Our target is a bacterial acylphosphatase: MEQLHCWIRGRVQGVWFRASTRNEGAQLGLTGWARNLADGRVEVVAQGERERLEAFLAWLHQGPPGARVDGVESHWEPVGEELAEFGVRT

We start from this nanobody, numbered sequentially along the chain: QVQLVESGGGLVQAGGSLRLSCAASGFTISGHSPAWFRRAPGKEREFVAAINAGDGSTFYTDSVKGRFTISRDHAKNTVSLQMNSLRPEDTAVYYCATENVITGDNYWGQGTRVTVSA

The predicted pose of the binder on its target:
Amino acid sequence: MEQLHCWIRGRVQGVWFRASTRNEGAQLGLTGWARNLADGRVEVVAQGERERLEAFLAWLHQGPPGARVDGVESHWEPVGEELAEFGVRT
Amino acid sequence: QVQLVESGGGLVQAGGSLRLSCAASGFTISGHSPAWFRRAPGKEREFVAAINAGDGSTFYTDSVKGRFTISRDHAKNTVSLQMNSLRPEDTAVYYCATENVITGDNYWGQGTRVTVSA
Repeated sequence: MEQLHCWIRGRVQGVWFRASTRNEGAQLGLTGWARNLADGRVEVVAQGERERLEAFLAWLHQGPPGARVDGVESHWEPVGEELAEFGVRT
Repeated sequence: QVQLVESGGGLVQAGGSLRLSCAASGFTISGHSPAWFRRAPGKEREFVAAINAGDGSTFYTDSVKGRFTISRDHAKNTVSLQMNSLRPEDTAVYYCATENVITGDNYWGQGTRVTVSA
């Protein structure tokens, strides 16, 4: 189990990015969360198998149809608290 | 309590049109990004159309661009989907949904069935 931490910039808020990210993560068998940041970015944490997390990261570069992803900053981190589901946060 | 109720589904021949409607109660659609999703038999639910809560722009999955139009009416607290030039592959249960911009909460309707015959 590994942890991926991402910040997505672009037109990514108000386009169902958080919900789409939750759905994609859950379909890949990942846990985590997504939230909107005050500066216009979306912040994402995901936990699971490395191969699944790499597929998830590739999806984040695309996002849902209404998004324009201008960049994804990503970091591999130690797993802290194990998360039970993939959710959306404030 | 929050509720979304879809209507307007039915059986239509290919090339025809339908207009789906979604009435919101228990909240105002201001501050939400409304959307339509659909689930075809044997498939997973997929995104169809949505409205950006911030700037009001609309966006669609590629297979429906130019044929479907999403709109909202703040006074009636409703969301609509005008579906033109329908094809058999548009056959699905269509769900109205909203995403609260601040909290991220999603609200979903029960769905309305659309069947497009060849």

Every structure and outcome here is a computer prediction, untested at the bench.

## Round 1: T103R+G104D

We begin in the binder's CDR3, where T103 and G104 only graze the target around R18 and V88. With T103R+G104D, the ranking hardly moves. D104 forms a salt bridge with target R18 and lies against target V88, R89 and T90. The backbone of R103 also bonds to that arginine, but binder V101 lets go of it, so gains and losses may cancel. The starting sequence remains our working design.

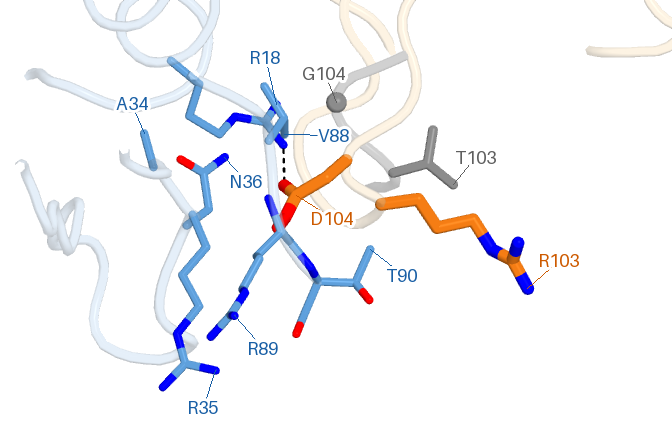
T103R+G104D near target R18, V88, R89 and T90, with old side chains in gray, new ones in orange and target residues in blue. Each close-up shows one of several predicted models, with close polar atoms joined by dashes; the text goes by what most predictions agree on, which may be fewer bonds.

## Round 2: A53N+T98V+I102W

A53N+T98V+I102W changes residues with only glancing contacts: A53 with target G14, T98 with target W16, and I102 with target R18 and T90. Computed binding stays about level, and we keep none of them. N53 and V98 remain marginal, while W102 bonds to target R18 through its backbone, which suggests the big ring adds little.

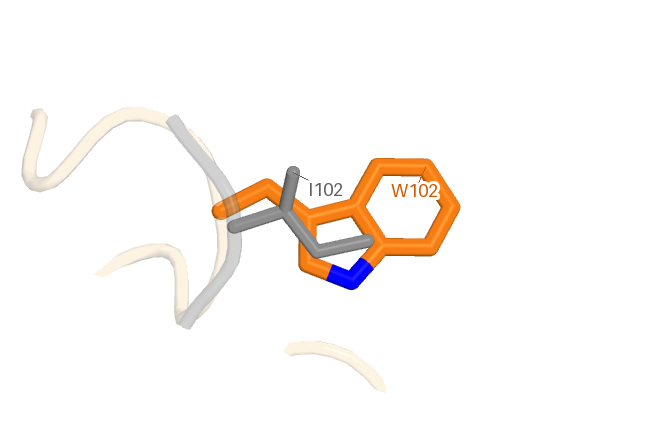
I102W, with no target residue near enough to draw.

## Round 3: A97K+N100Y

Binder A97 rests against target W16, and the backbone of binder N100 hydrogen-bonds to target R18. Make A97K+N100Y, and the design ranks far lower. The nanobody can no longer be placed reliably on the target. A long, charged lysine probably fits poorly where alanine met the tryptophan ring, though the tyrosine may share the blame.

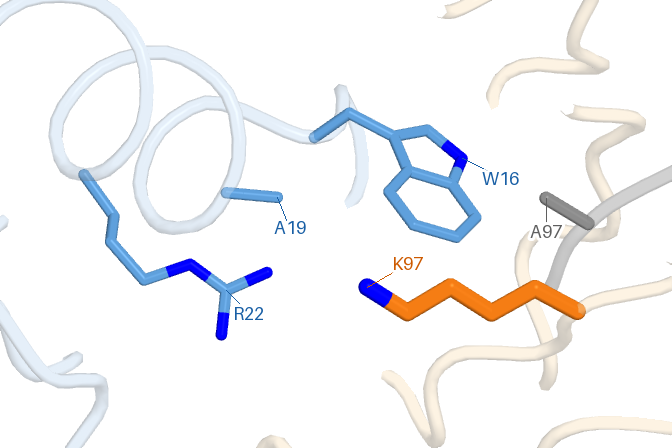
A97K beside target W16, A19 and R22.

## Round 4: T98S+V101Y+N106T

Still in CDR3, we try T98S+V101Y+N106T. T98 skims target W16, the backbone of V101 bonds to target R18, and N106 touches target W16 while hydrogen-bonding to target R22. Computed binding goes up, and this becomes the working design.

Y101 retains the backbone bond and reaches target G14, while T106 stays on the tryptophan without the bond to target R22. Elsewhere, binder N52 meets target G14, and target R18 trades its salt bridge with binder E99 for a bond to the backbone of binder I102. Closer packing may be the benefit, but we cannot credit any single change.

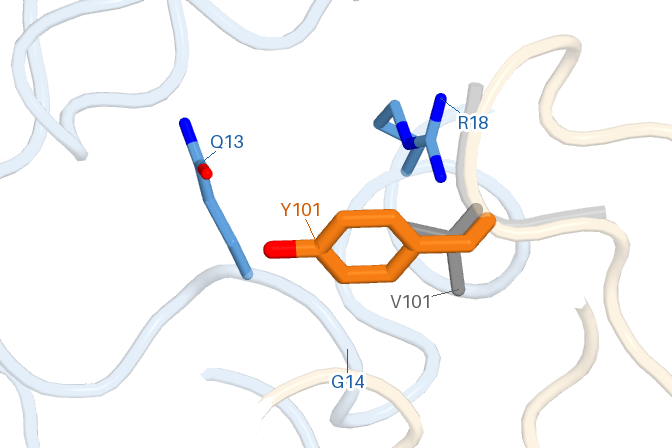
V101Y with target Q13, G14 and R18.

## Round 5: N52I+F59E

Now to CDR2, with N52I+F59E. N52 bonds to the backbone of target Q13 and touches target G14, while F59 leans on target V15 and G66. This variant ranks lower. It does make contacts: I52 with target V15, E59 with target P65 and G66, binder A53 with the backbone of target G14, and binder D55 in a salt bridge with target R11. Perhaps these cannot repay the loss of asparagine's bond and of an aromatic ring on a largely nonpolar patch.

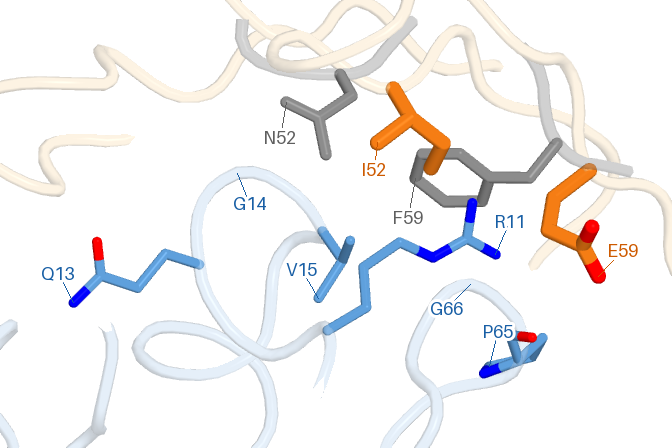
N52I+F59E among target R11, Q13, G14, V15, P65 and G66.

## Round 6: F59Q+Y101E+T106Y

Consider F59Q+Y101E+T106Y. F59 covers target V15 and G66, Y101 contacts target G14 and R18, and T106 sits on target W16. Computed binding drops sharply, leaving no trustworthy arrangement to inspect. Replacing aromatic rings with polar groups could cost packing, and tyrosine at 106 could crowd the tryptophan.

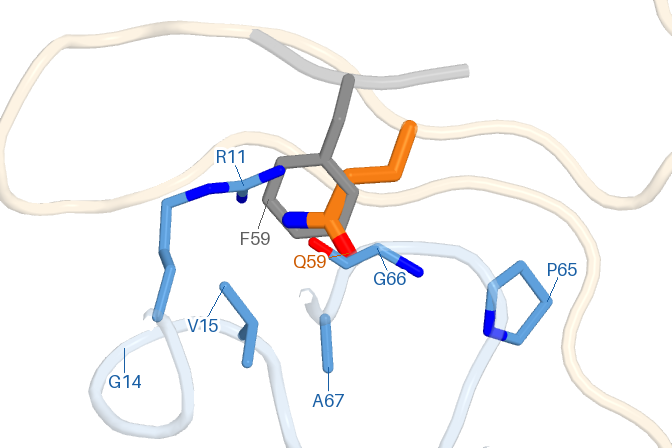
F59Q near target V15, P65 and G66.

## Round 7: E99W+Y101E+T103D

Binder E99 lies against target W16 and bonds to its backbone, Y101 meets target G14 and R18, and T103 touches target T90. What does E99W+Y101E+T103D do? It ranks far lower, and the binder's placement becomes uncertain. Losing glutamate's hydrogen bond while adding bulk is one plausible cause. Notice, though, that Y101E appears in both this setback and the previous one.

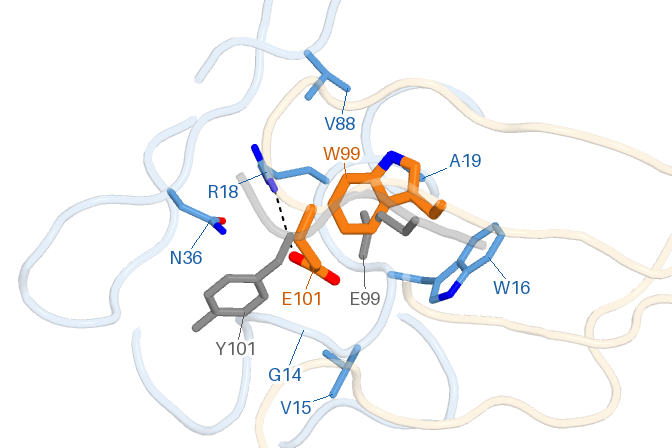
E99W+Y101E around target G14, W16 and R18.

## Round 8: S98P+G104D

S98P+G104D alters a serine at the fringe of target W16 and a glycine just within reach of target R18 and V88. Computed binding goes a long way down, and no dependable complex emerges. Since D104 was tolerated in round 1, in different company, suspicion falls on proline, which restricts the backbone and might distort the base of CDR3.

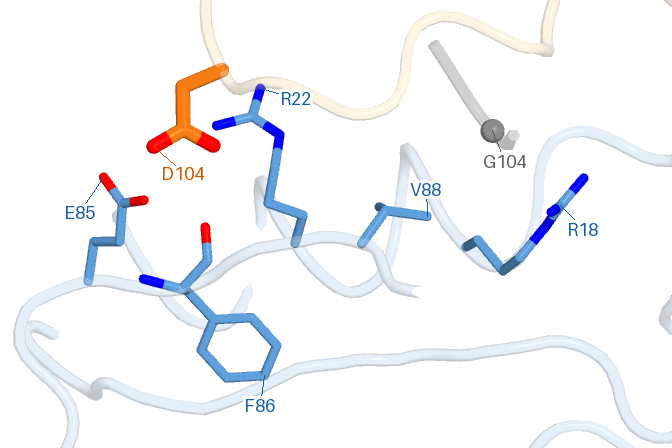
G104D, with the variant laid onto the earlier design's pose, near target R18, R22 and V88.

## Round 9: S33R+I102N

In CDR1, S33 hydrogen-bonds to the backbone of target G14 and uses its own backbone to bond to target W16. In CDR3, the backbone of I102 bonds to target R18. S33R+I102N ranks far below the working design, without a clear binding position. Arginine may be too long for this close approach, or unwelcome near an arginine-rich surface, but its effect is entangled with that of I102N.

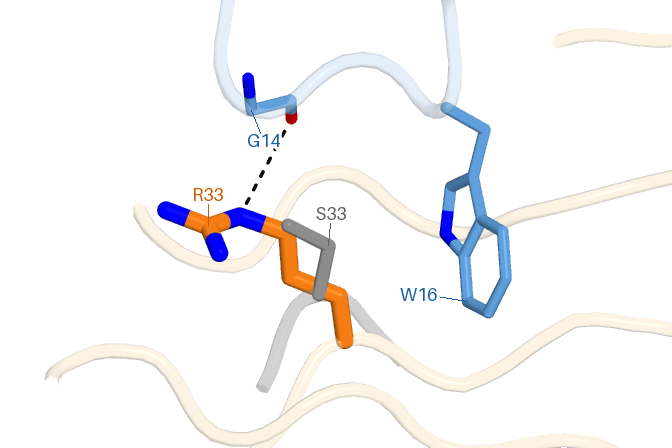
S33R next to target G14 and W16.

## Round 10: S98T+G104K

S98T+G104K revisits the faint contacts of S98 with target W16 and of G104 with target R18 and V88. The pair ranks higher, and we carry both forward.

The nanobody shifts on the target. T98, the original residue, remains peripheral, while the backbone of K104 bonds to target R18. In the framework, F37 gains target A19, and E44 gains target A26 and Q27. Meanwhile binder S33 loses its hydrogen bonds, and binder N52 leaves target G14. The benefit may come from seating the framework against the target's helix, since the lysine forms no salt bridge.

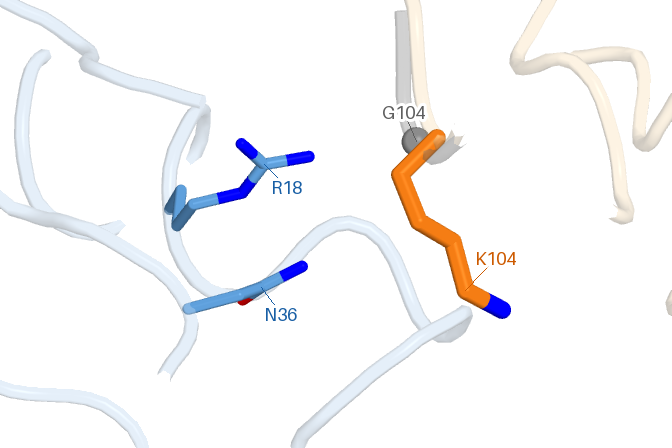
G104K, with the old binder laid onto the new pose, beside target R18 and N36.

## Round 11: S33H+Y101V

In this arrangement, binder S33 only brushes target W16, and binder Y101 has no consistent partner. With S33H+Y101V, computed binding goes up, giving us a new working design. H33 settles against target G14, whereas the restored V101 makes no lasting contact. That makes the histidine ring an appealing explanation, although neither change is tested alone.

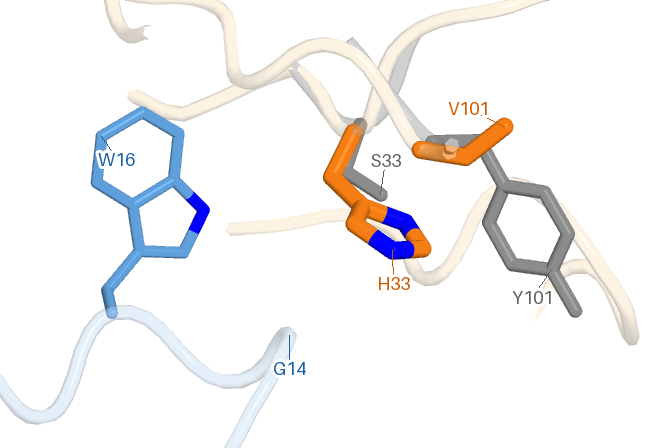
S33H+Y101V with target G14 and W16.

## Round 12: K104G+T106D

K104G+T106D replaces the lysine whose backbone bonds to target R18 and the threonine lying on target W16. The result ranks much lower. D106 keeps the tryptophan contact and forms a salt bridge with target R22, but binder E44 loses its own bridge to that arginine. G104 lacks the backbone bond, and framework contacts with target A19 and A26 disappear. New CDR2 contacts with target G14 and V15 apparently cannot make up for a looser hold on the helix.

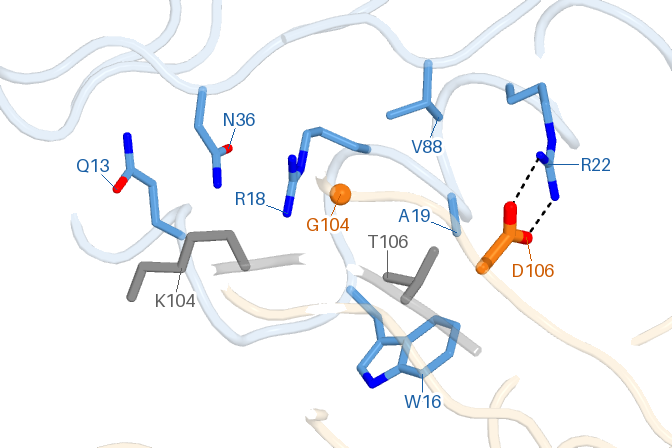
K104G+T106D near target W16, R18, A19 and R22.

## Round 13: T98E+T106D

Both threonines in T98E+T106D neighbor target W16, T98 loosely and T106 closely. Computed binding falls steeply. E98 stays marginal, D106 now pairs with target R18, and binder H33 gains hydrogen bonds. However, binder K104 loses target R18, and binder F37 again loses target A19. Aspartate at 106 is the common thread with round 12, suggesting that its charge suits this spot poorly even when it finds a salt bridge.

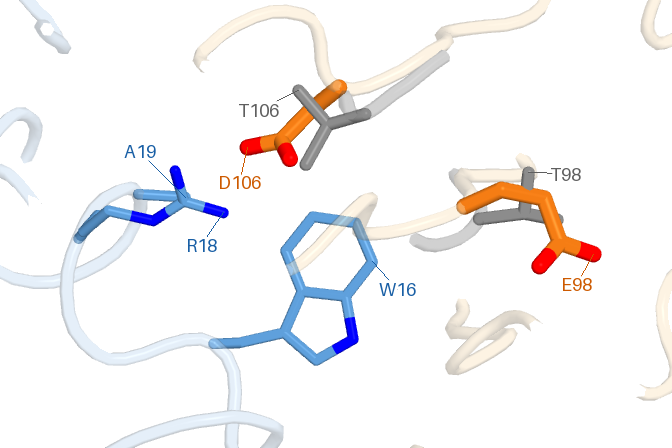
T98E+T106D beside target W16, R18 and A19.

## Round 14: H33N+K104H

Next is H33N+K104H, where H33 rests on target G14 and the backbone of K104 bonds to target R18. The ranking is essentially unchanged, so the working design stands. N33 makes only light contact, and H104 preserves the backbone bond. It seems neither the ring at 33 nor the lysine at 104 is indispensable.

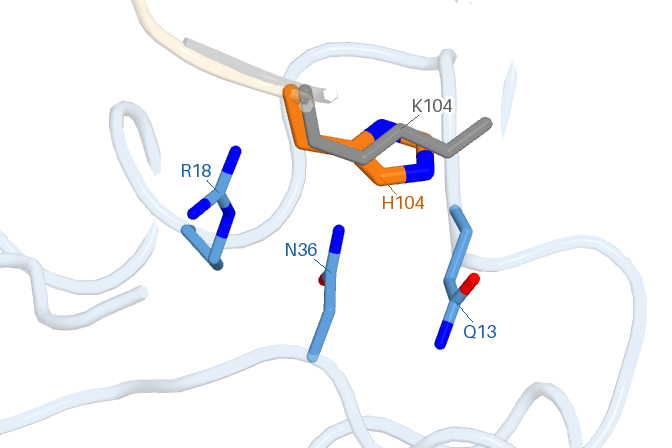
K104H with target Q13, R18 and N36.

## Round 15: A35N+F59V

Binder A35 nestles against target W16, and binder F59 now covers target P65 and G66. A35N+F59V sends computed binding far down, with the complex too uncertain to read. Asparagine may crowd the tryptophan with a polar group, and valine may be too short to replace the ring.

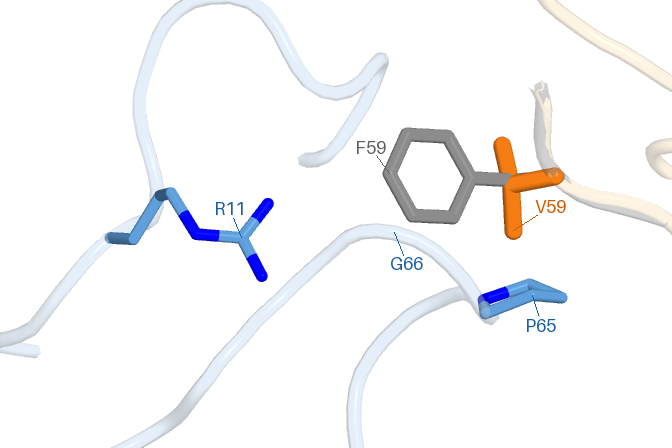
F59V, with the variant laid onto the earlier design's pose, near target R11, P65 and G66.

## Round 16: F59N+A97W

F59N+A97W changes that same ring over target P65 and G66, along with another alanine touching target W16. It ranks far lower, and the prediction offers no reliable placement. As in round 3, a large residue at 97 probably lacks room, though every variant that removes F59 has also lost ground.

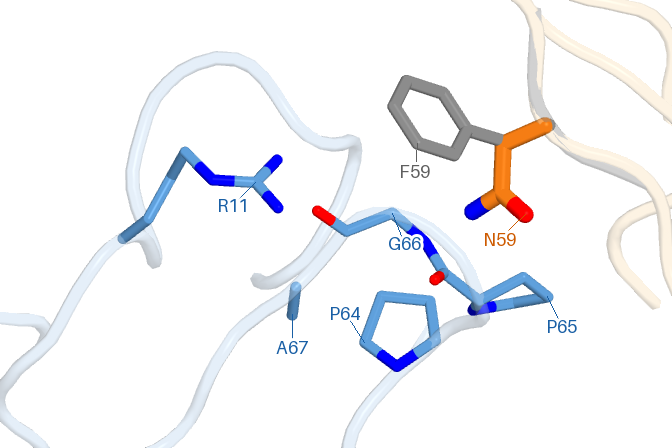
F59N, with the variant laid onto the earlier design's pose, by target P64, P65 and G66.

## What this target wants

The best design comes from round 11. It carries S33H+G104K+N106T, ranks far higher than the start, and has a confidently predicted interface.

Here is its sequence: QVQLVESGGGLVQAGGSLRLSCAASGFTISGHHPAWFRRAPGKEREFVAAINAGDGSTFYTDSVKGRFTISRDHAKNTVSLQMNSLRPEDTAVYYCATENVITKDTYWGQGTRVTVSA

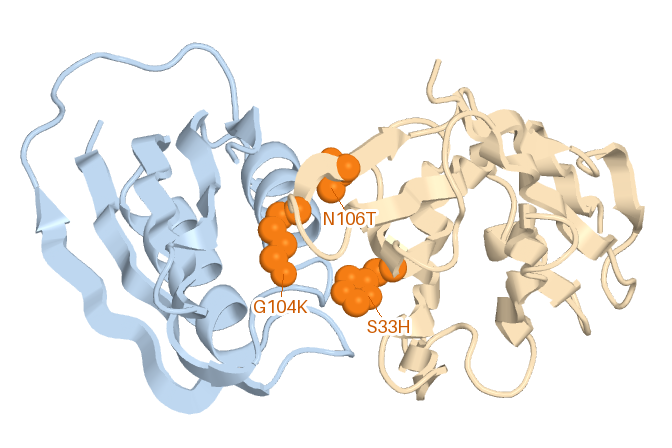
The final complex, with the target in pale blue, the binder in pale orange and side chains that differ from the start as orange spheres.

So what do the predictions favor? Above all, they favor enclosing target W16, with small alanines at binder positions 35 and 97, the framework aromatics F37, F47 and W108, and E99 and a compact T106 from CDR3.

Around that core, they favor binder F59 over target P65 and G66, and histidine or asparagine at 33 near target G14. Target R18 takes a salt bridge from binder E99 and a backbone bond from position 104, where lysine or histidine serves. Binder F37, E44 and R45 hold the target's helix, with E44 pairing with target R22.

Because changes always came in groups, the cautions are inferences. The predictions discourage larger residues at binder positions 35 and 97, arginine at 33, proline at 98, glutamate at 101, aspartate at 106, and giving up F59 or E99. They also suggest weighing any new salt bridge against the contacts it displaces.